# Fitting an antibody to the helices of a Rhodococcus DUF3263 protein

A tryptophan presents its broad indole ring on a helical face of the target, a DUF3263 domain-containing protein from Rhodococcus. Around it lie hydrophobic residues, small alanines and glycines, and several arginines. The binder is an antibody Fv, with residues numbered sequentially along each chain shown.

Target sequence: MHLRLVPPPEDPKPTPPRPAPDLGWVRRSLGWCDLLRRERSLTGTEQALVVYAIEWAPYGGADAESVFVKFGVHRSKFLHMVQAAMTPRSTEPRRFTAVKAGLCQELLHAWQPSPDQASYGM

Starting Fv: VH: QVQLQQSGAELARPGASVKLSCKASGYFLTLIIINWVKQRTGQGLEWIGEIFLLWDKTYYNEKFKGKATLTADKSSSTAYMQLSSLTSEDSAVYFCTRDVWPFDSSLNLNDYWGQGTLVTVSA VL: QAVVTQESALTTSPGETVTLTCRSSTGAVEDGPEANWVQEKPDHLFTGLIGGRNKRAPGVPARFSGSLIGDKAALTITGAQTEDEAIYFCALSGDEATVFGGGTKLTVL

Here is the predicted structure of the unmutated complex.
């Protein structure tokens, strides 16, 4: 059962603001993405997906039209492709898997649309 | 200069707990991973575990699960290791060492080591 | 868990080239980043030498180099010096654990 069938607590207020990634975060994340590529933890194609996701993270992600023009897929499919790109290889150092997991979580969080007036319940 | 400053020697009785600290200098926006290593007299090095300061993520050597607990205070760049239910087997020098992932160079693994903390467990 | 094996001791002479090896019981080392190498001198003086893809840590002399030889990680000292007499550990980091080798005591006569 979802929130839509049960009215949320009164006024569906937006989720409290979260700090948006800043330019420092972008520079750091691009650096780690580049390092993962140099270490062959990412393919060139995977790097391209993640770089696009990083560059748009400060703005809440790119809109669906921009994603479609760039990659030919819906926004949700693009984010699935980013998750797949950040899936650990079968065997690789923990520091690579930890960076992939941490950065992927930050990207998906930054790309989530704000709930329109949704309650704090999920 | 980057340094890892460890807390002082500990003398404890069997069954007690101790909490060691490792302060990393620096406030750079880099990935810093603090590893903890055990060295008993005349023996090699045993990896206990590591903590990723940025994401507060821990990994443990299976041998030390239940014995060691790793935590961190990101605001002070300090990592902690608690050793519980001490026995004479826990008497050793404990080191922290760091892995750093700078943006413009390769990975630096275990490049700096703390001075070590002696833990002595005696009846 | 994995066992990391190193030569227990090696002897060389000043100016000679010596290679230390590091092998994992669970597979070939080339499946991930290069092993990292650490030097221990008396009084628990640990210094990181090699990490990542064979990168020397800052201040480490150029005579130290890391490589892969077959299924092993290798630390080569080209033109050994008397001050290189020390114990050398390798560490291999997998997806679940880091394992140190037993250490190689290098004697430089």
């Amino acid at each position: 059962m979802h929130l839509r069938l049960v009215p949320p607590p009164e006024d569906p207020k937006p989720t409290p603001p979260r700090p948006a990634p800043d330019l420092g975060w972008v520079r750091r994340s691009l650096g780690w993405c580049d390092l993962l590529r140099r270490e062959r933890s990412l393919t060139g194609t995977e790097q391209a997906l993640v770089v696009y996701a990083i560059e748009w993270a400060p703005y809440g992600g790119a809109d669906a039209e921009s994603v479609f023009v760039k990659f030919g897929v819906h926004r949700s499919k693009f984010l699935h492709m980013v998750q797949a790109a950040m899936t650990p290889r079968s065997t690789e150092p923990r520091r690579f898997t930890a960076v992939k997991a941490g950065l992927c979580q930050e990207l998906l969080h930054a790309w989530q649309p704000s709930p329109d007036q949704a309650s704090y319940g999920m | 200069q980057v340094q890892l400053q460890q807390s002082g020697a500990e003398l404890a009785r069997p069954g007690a707990s101790v909490k060691l600290s490792c302060k990393a200098s620096g406030y750079f926006l880099t990935l810093i991973i603090i590893n903890w290593v055990k060295q008993r007299t005349g023996q090699g090095l045993e990896w206990i575990g590591e903590i990723f300061l940025l994401w507060d993520k821990t990994y443990y050597n299976e041998k030390f699960k239940g014995k060691a607990t790793l935590t961190a205070d990101k605001s002070s760049s300090t990592a902690y290791m608690q050793l519980s239910s001490l026995t004479s087997e826990d008497s050793a020098v404990y080191f922290c060492t760091r892995d750093v992932w700078p943006f413009d160079s390769s990975l630096n693994l275990n490049d700096y080591w703390g001075q070590g903390t002696l833990v002595t467990v005696s009846a | 868990q994995a066992v990391v094996t190193q030569e227990s001791a090696l002897t060389t002479s000043p100016g000679e080239t010596v290679t230390l090896t590091c092998r994992s019981s669970t597979g070939a080392v080339e499946d991930g980043p290069e092993a990292n190498w650490v030097q221990e001198k008396p009084d628990h003086l640990f210094t990181g030498l090699i990490g990542g893809r064979n990168k020397r840590a800052p201040g480490v002399p150029a005579r130290f180099s890391g490589s892969l030889i077959g299924d092993k990680a290798a630390l080569t000292i080209t033109g050994a010096q008397t001050e290189d007499e020390a114990i050398y550990f390798c560490a291999l980091s997998g997806d679940e654990a880091t394992v140190f080798g037993g250490g190689t005591k290098l004697t430089v006569l």

All structures and binding effects described here are computed by a model, not measured. Each mutant is made from the best design so far, called the incumbent, and is compared with it.

In the starting model, heavy-chain L31, W55, W101 and F103 gather around target W32. Target R94 lies against heavy-chain W47 and Y59, forms a salt bridge with heavy-chain E50, and hydrogen bonds to CDR-L3.

## The aromatic contacts and the light-chain loops

The first mutant combines heavy-chain F52D/W55L with light-chain R53Y, and it ranks far worse. In the incumbent, CDR-H2 lays two rings on a target helix. Heavy-chain F52 rests on target R95 and A98, while heavy-chain W55 covers target W32, A98, V99 and G102 and hydrogen bonds to E106. Light-chain R53 has no stable contact.

The mutant cannot be placed with confidence, so any explanation is an inference. Alanine and glycine leave a shallow surface that suits a flat ring. Leucine would cover less of it and has no side-chain donor, while aspartate is costly to bury.

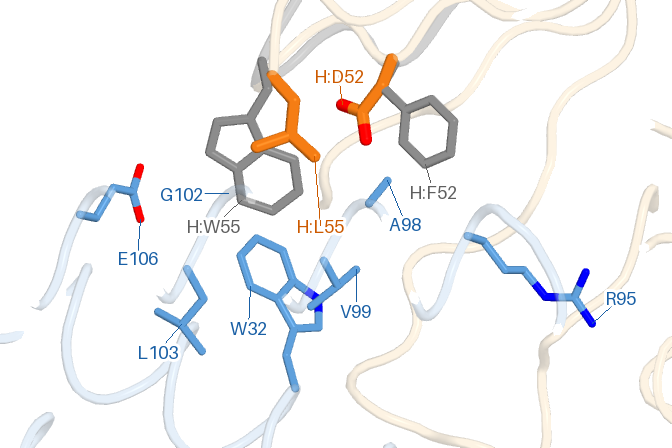
Heavy-chain W55L and F52D laid onto the earlier pose near target W32, R95, A98, V99, G102 and E106, with old side chains gray, new ones orange and target residues blue. Throughout, dashed lines are the polar contacts of just the one model drawn; the text follows the consensus of the predictions, so the two can differ.

For light-chain G94R alone, the predicted effect is negative. This CDR-L3 glycine hydrogen bonds to target R94 through its backbone, and no reliable pose emerges once it is replaced. Arginine may restrict the loop's shape, or its positive charge may sit badly near the target's own arginine.

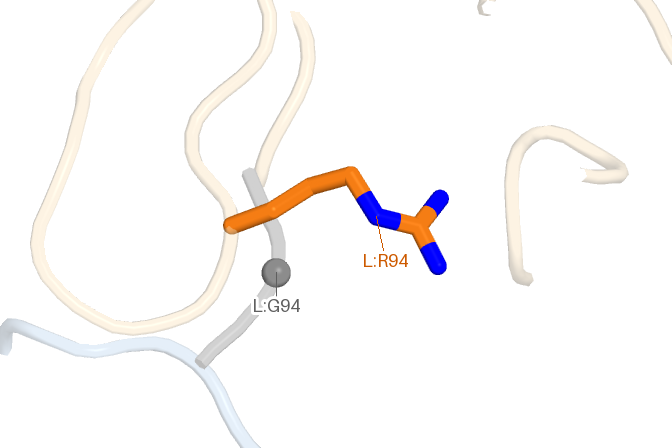
Light-chain G94R, with no target residue close enough to be drawn.

With heavy-chain F103W, the modelled interface deteriorates. The CDR-H3 phenylalanine lies against target R28, G31 and W32, whereas the tryptophan version has no dependable placement. The larger ring may not fit the same space: even an exchange between aromatics changes shape considerably.

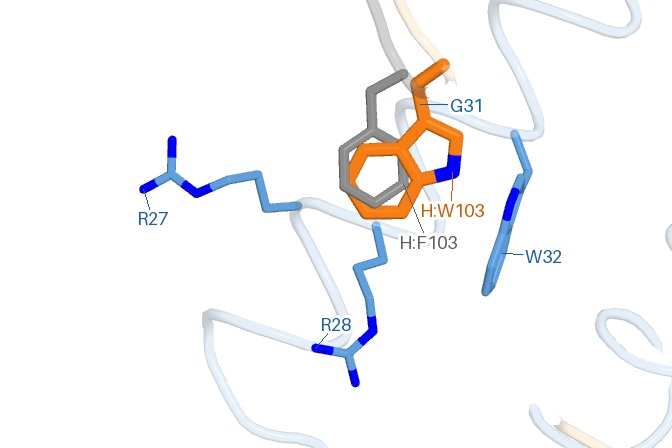
Heavy-chain F103W beside target R27, R28, G31 and W32.

Heavy-chain W55K/L107T with light-chain T98V has a strongly negative predicted effect. All three replacements alter existing contacts: heavy-chain W55 covers the patch around target V99, heavy-chain L107 leans on target R95, and light-chain T98 hydrogen bonds to target R94. The new pose is uncertain. Lysine would bring charge onto a largely nonpolar patch and valine lacks threonine's hydroxyl, but their shares of the loss cannot be separated.

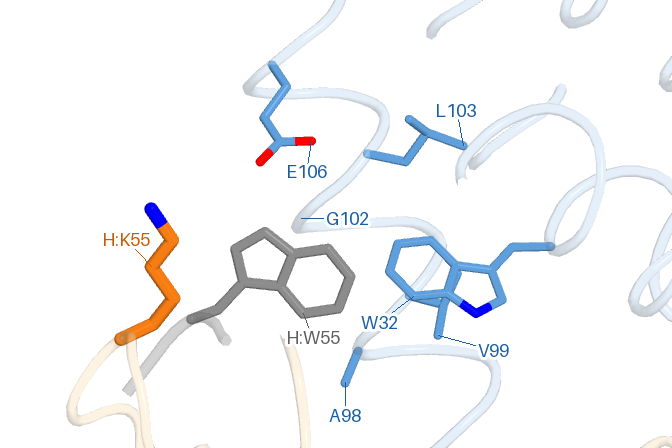
Heavy-chain W55K laid onto the earlier pose, with target W32, A98, V99, G102 and E106.

The light-chain mutant V29I/R53K/S93G ranks far worse. None of the original residues touches the target consistently, and the mutant has no trustworthy pose, so contacts do not explain the result. An indirect change in loop shape is one possibility.

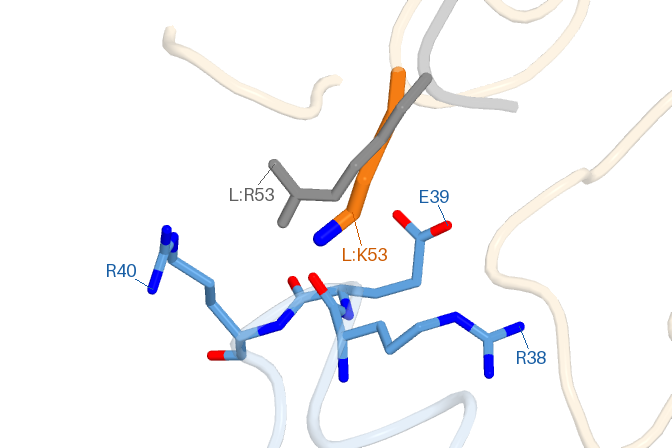
Light-chain R53K laid onto the earlier pose, near target R38, E39 and R40.

Pairing heavy-chain Y59F with light-chain P33I leaves the ranking about unchanged. The framework ring at heavy-chain 59 still lies against target R94 and now also meets A98, while light-chain 33 has no steady contact in either form. The tyrosine hydroxyl appears to matter little in this setting. The starting design remains the incumbent.

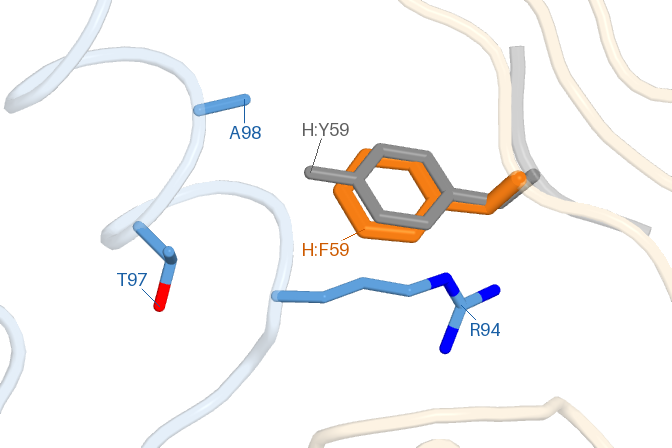
Heavy-chain Y59F with target R94, T97 and A98.

## CDR-H3 and the surface around target W32

Under heavy-chain L29I/I33V/F103W, the modelled interface deteriorates sharply. In CDR-H1, L29 and I33 only graze target R28 and R95, respectively, while heavy-chain F103 has fuller contact around target G31. No clear pose is found for the mutant. F103W is already unfavorable alone, and the larger loss suggests that the CDR-H1 replacements add a cost, perhaps through packing inside the antibody.

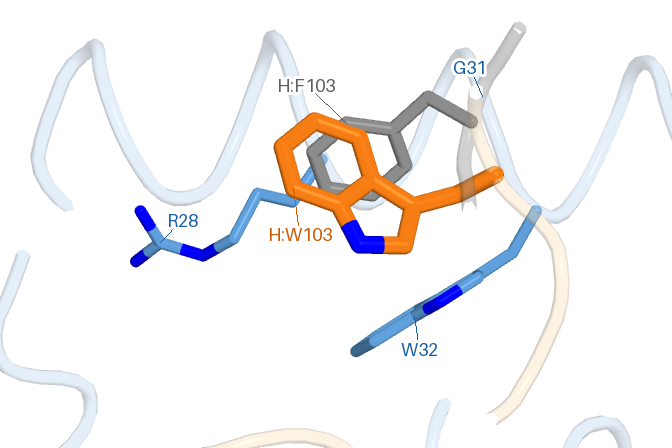
Heavy-chain F103W with target R28, G31 and W32.

Heavy-chain W101F/N108V ranks better and becomes the incumbent. The tryptophan at 101 contacts target W32, L35, R95, F96 and V99. Phenylalanine keeps the hydrophobic contacts with L35, F96 and V99 and makes a backbone hydrogen bond to W32. Heavy-chain 108 has no stable contact before or after.

Other contacts shift too. Heavy-chain I33 settles against target R95, heavy-chain E50 gains a salt bridge to that arginine, and heavy-chain Y59 hydrogen bonds to the backbone of target R94. Heavy-chain F103 loses touch with target W32. The smaller ring may let the Fv seat itself differently, although N108V could contribute by shaping the loop.

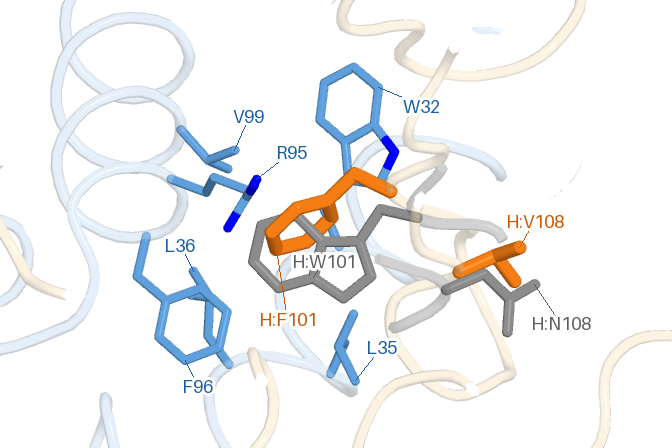
Heavy-chain W101F and N108V with target W32, L35, R95, F96 and V99.

The predicted effect of heavy-chain F103P with light-chain E34N/D95S is negative. Proline gives up the ring's contacts with target R27, R28 and G31. Light-chain E34 rests on target P93 and forms a salt bridge with R95, whereas neutral asparagine only brushes P93. Light-chain 95 stays at the margin, near target E92 and R94.

The recently gained hydrogen bonds of heavy-chain Y59 and F101 also disappear. Removing two acidic residues near the target's arginines is a plausible cost, though it is not tested separately.

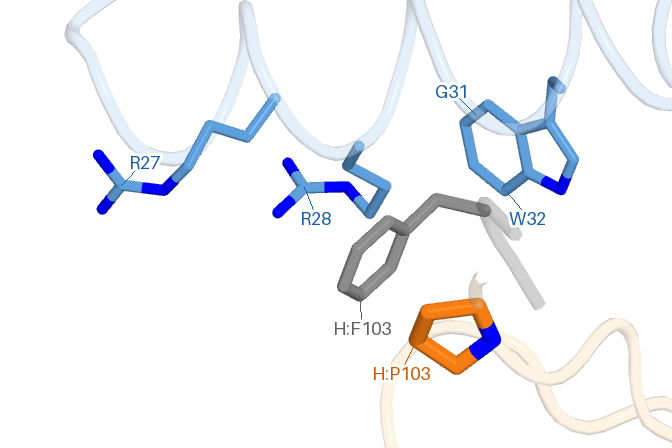
Heavy-chain F103P beside target R27, R28, G31 and W32.

Next, heavy-chain W55D/P102I with light-chain T98D ranks far worse. In the incumbent, heavy-chain W55 covers target W32, V99 and G102 and hydrogen bonds to E106. Heavy-chain P102 skims target G31, W32 and L35, and light-chain T98 hydrogen bonds to target R94. The mutant's placement is unresolved, but aspartate at 55 would remove nonpolar cover and could repel target E106.

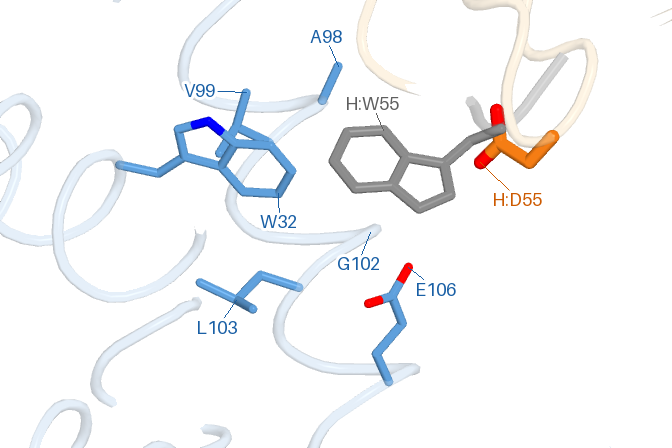
Heavy-chain W55D laid onto the earlier pose, with target W32, A98, V99, G102 and E106.

With heavy-chain F52Y/F103P/D104E, the modelled interface improves, and all three replacements are carried forward. Tyrosine at 52 preserves the ring contacts with target R95 and A98. Proline at 103 gives up target R27 and R28 but stays on G31, and its backbone hydrogen bonds to target R38. Heavy-chain S105 loses its own backbone bond to R38, and heavy-chain 104 still only grazes that arginine.

F103P has now appeared in a losing and a winning mutant of the same incumbent. Proline restricts the backbone, and whether that helps seems to depend on the accompanying replacements.

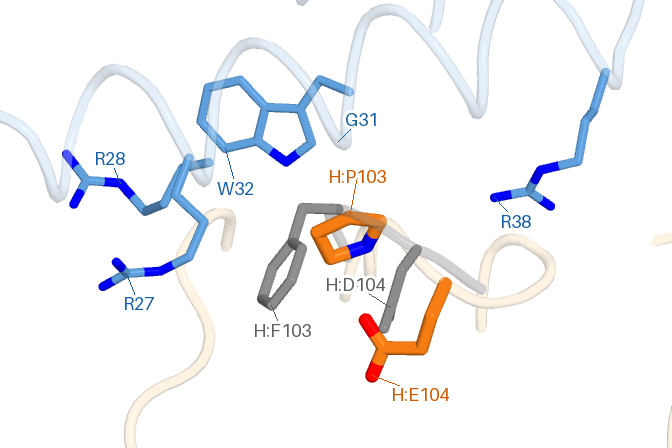
Heavy-chain F103P and D104E with target R27, R28, G31, W32 and R38.

## The heavy-chain loops from target A98 to W32

Heavy-chain K57I has a positive predicted effect and joins the incumbent. Lysine at this CDR-H2 position hardly reaches target A98, whereas isoleucine sits against both A98 and A101. A branched hydrocarbon is a natural partner for alanine methyl groups, which probably explains the gain from this single replacement.

Heavy-chain W55 also regains target A98, heavy-chain Y59 hydrogen bonds to that alanine's backbone, and heavy-chain F101 meets target R95. Meanwhile, R95 loses its contact with heavy-chain I33 and its salt bridges with heavy-chain E50 and D99. A design can therefore rank better while giving up salt bridges.

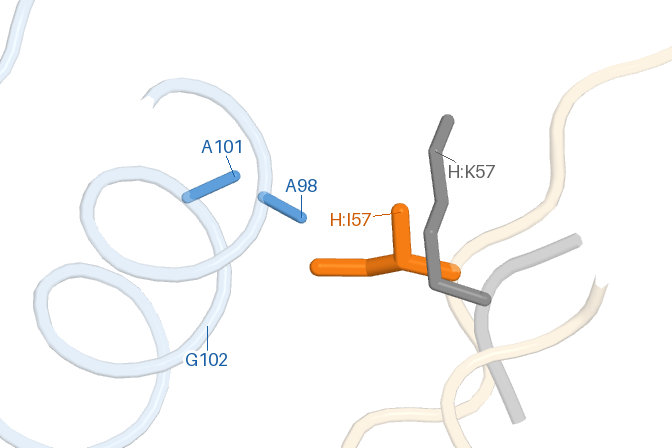
Heavy-chain K57I with target A98, A101 and G102.

The heavy-chain mutant L31T/P103I/E104K ranks worse. Threonine at 31 still meets target W32, and isoleucine at 103 adds target R28 to its contacts with G31 and W32. However, the backbone bond that heavy-chain E104 now makes to target R38 is lost with lysine. Heavy-chain S106 loses its hydrogen bond and packing with target E39, and heavy-chain L107 takes over from V108 against target R95. Reversing a charge near R38, or removing the proline's constraint, may displace this stretch of CDR-H3.

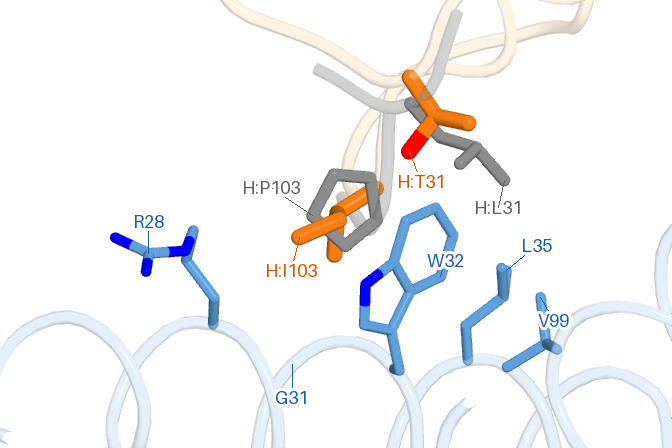
Heavy-chain P103I and L31T with target R28, G31, W32, L35 and V99.

For heavy-chain Y52L/W55R/V108E, the predicted effect is strongly negative. In the incumbent, these three residues respectively meet target A98, the helix surface from A98 to E106, and R95. The mutant yields no convincing pose. Losing both CDR-H2 rings is a likely cause, since leucine and arginine are poor copies of their shapes, though the new charge at 108 may also matter.

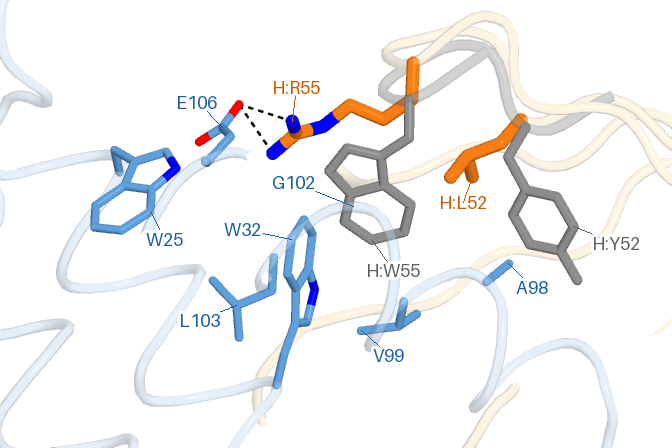
Heavy-chain W55R and Y52L laid onto the earlier pose, near target W32, A98, V99, G102 and E106.

Heavy-chain L31I/P102Y/L107T improves the modelled interface and becomes the incumbent. Isoleucine at 31 keeps the contact with target W32, which tyrosine at 102 only brushes, as proline does. Threonine at 107 lightly touches target R95, where leucine has no steady contact. Elsewhere, the hydrogen bonds from heavy-chain E104 and S106 to target R38 and E39 are lost, as is the contact of heavy-chain V108 with target R95. These contacts do not account for the gain.

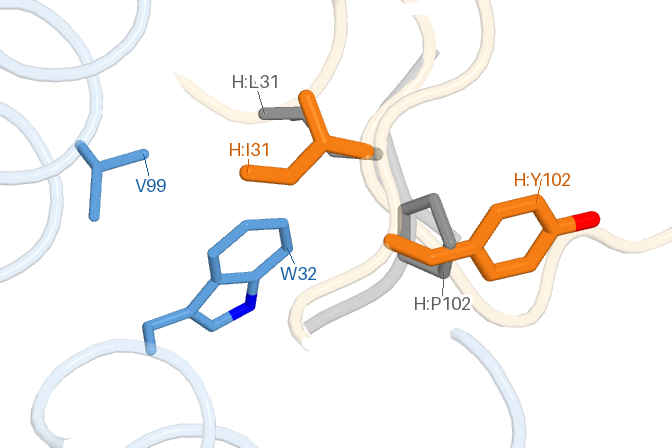
Heavy-chain L31I and P102Y near target W32 and V99, with the earlier binder laid onto the mutant's pose.

Heavy-chain I57P/S105G ranks far worse and is not kept. Proline at 57 retains target A98 but no longer reaches A101, while position 105 grazes target L35 in both forms. Heavy-chain Y59 loses its bond to the backbone of target R94, and heavy-chain S106 loses its contact with target E39 and its backbone bond to R95. Proline restricts a backbone and glycine loosens it, so either loop may be disturbed.

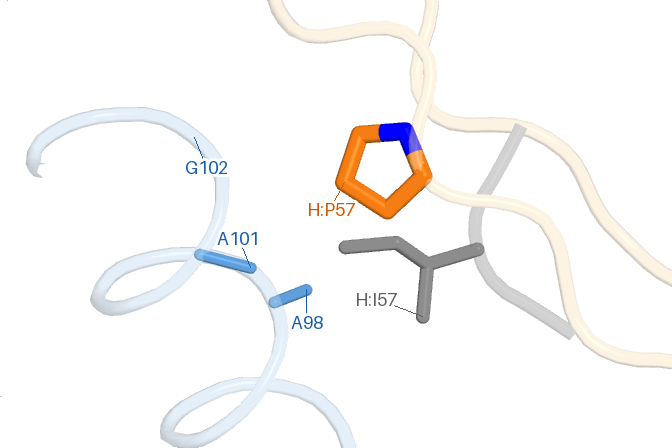
Heavy-chain I57P with target A98, A101 and G102.

## The whole interface

The best design overall carries heavy-chain L31I/F52Y/K57I/W101F/P102Y/F103P/D104E/L107T/N108V with an unchanged light chain. It ranks far better than the start, and its interface is predicted with confidence.

Final Fv: VH: QVQLQQSGAELARPGASVKLSCKASGYFLTIIIINWVKQRTGQGLEWIGEIYLLWDITYYNEKFKGKATLTADKSSSTAYMQLSSLTSEDSAVYFCTRDVFYPESSTVLNDYWGQGTLVTVSA VL: QAVVTQESALTTSPGETVTLTCRSSTGAVEDGPEANWVQEKPDHLFTGLIGGRNKRAPGVPARFSGSLIGDKAALTITGAQTEDEAIYFCALSGDEATVFGGGTKLTVL

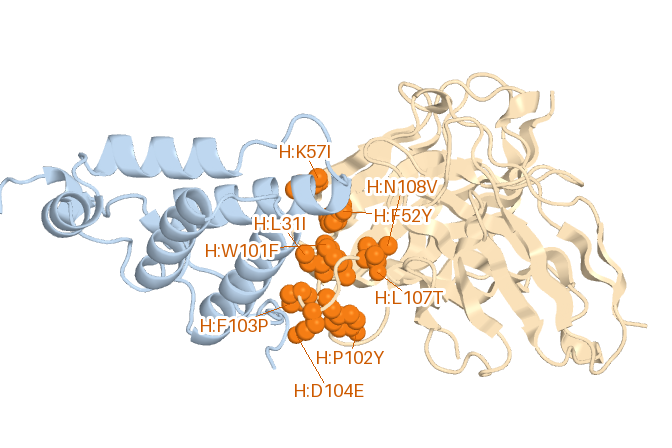
The whole final complex, with the target pale blue, the binder pale orange and the side chains that differ from the start as orange spheres.

The predictions favor nonpolar cover for the target helix around A98: aromatic rings at heavy-chain 52 and 59, tryptophan at 55 and isoleucine at 57. Only that isoleucine is shown to help on its own. Around target W32, they favor an aliphatic residue at heavy-chain 31, phenylalanine at 101 and, in suitable company, proline at 103.

The target's arginines call for acidic and hydrogen-bonding partners. Target R94 is held by heavy-chain E50, W47 and Y59, by light-chain T98, and by the backbones of light-chain G94 and A97. Target R95 pairs with light-chain E34.

Single replacements argue against tryptophan at heavy-chain 103 and arginine at light-chain 94. Combined mutants also caution against proline at heavy-chain 57, lysine at heavy-chain 104 and loss of the charge at light-chain 34. Every mutant that replaces heavy-chain W55 ranks far worse, though always alongside other changes, so the predictions favor keeping that broad ring and placing compact hydrophobic contact beside it.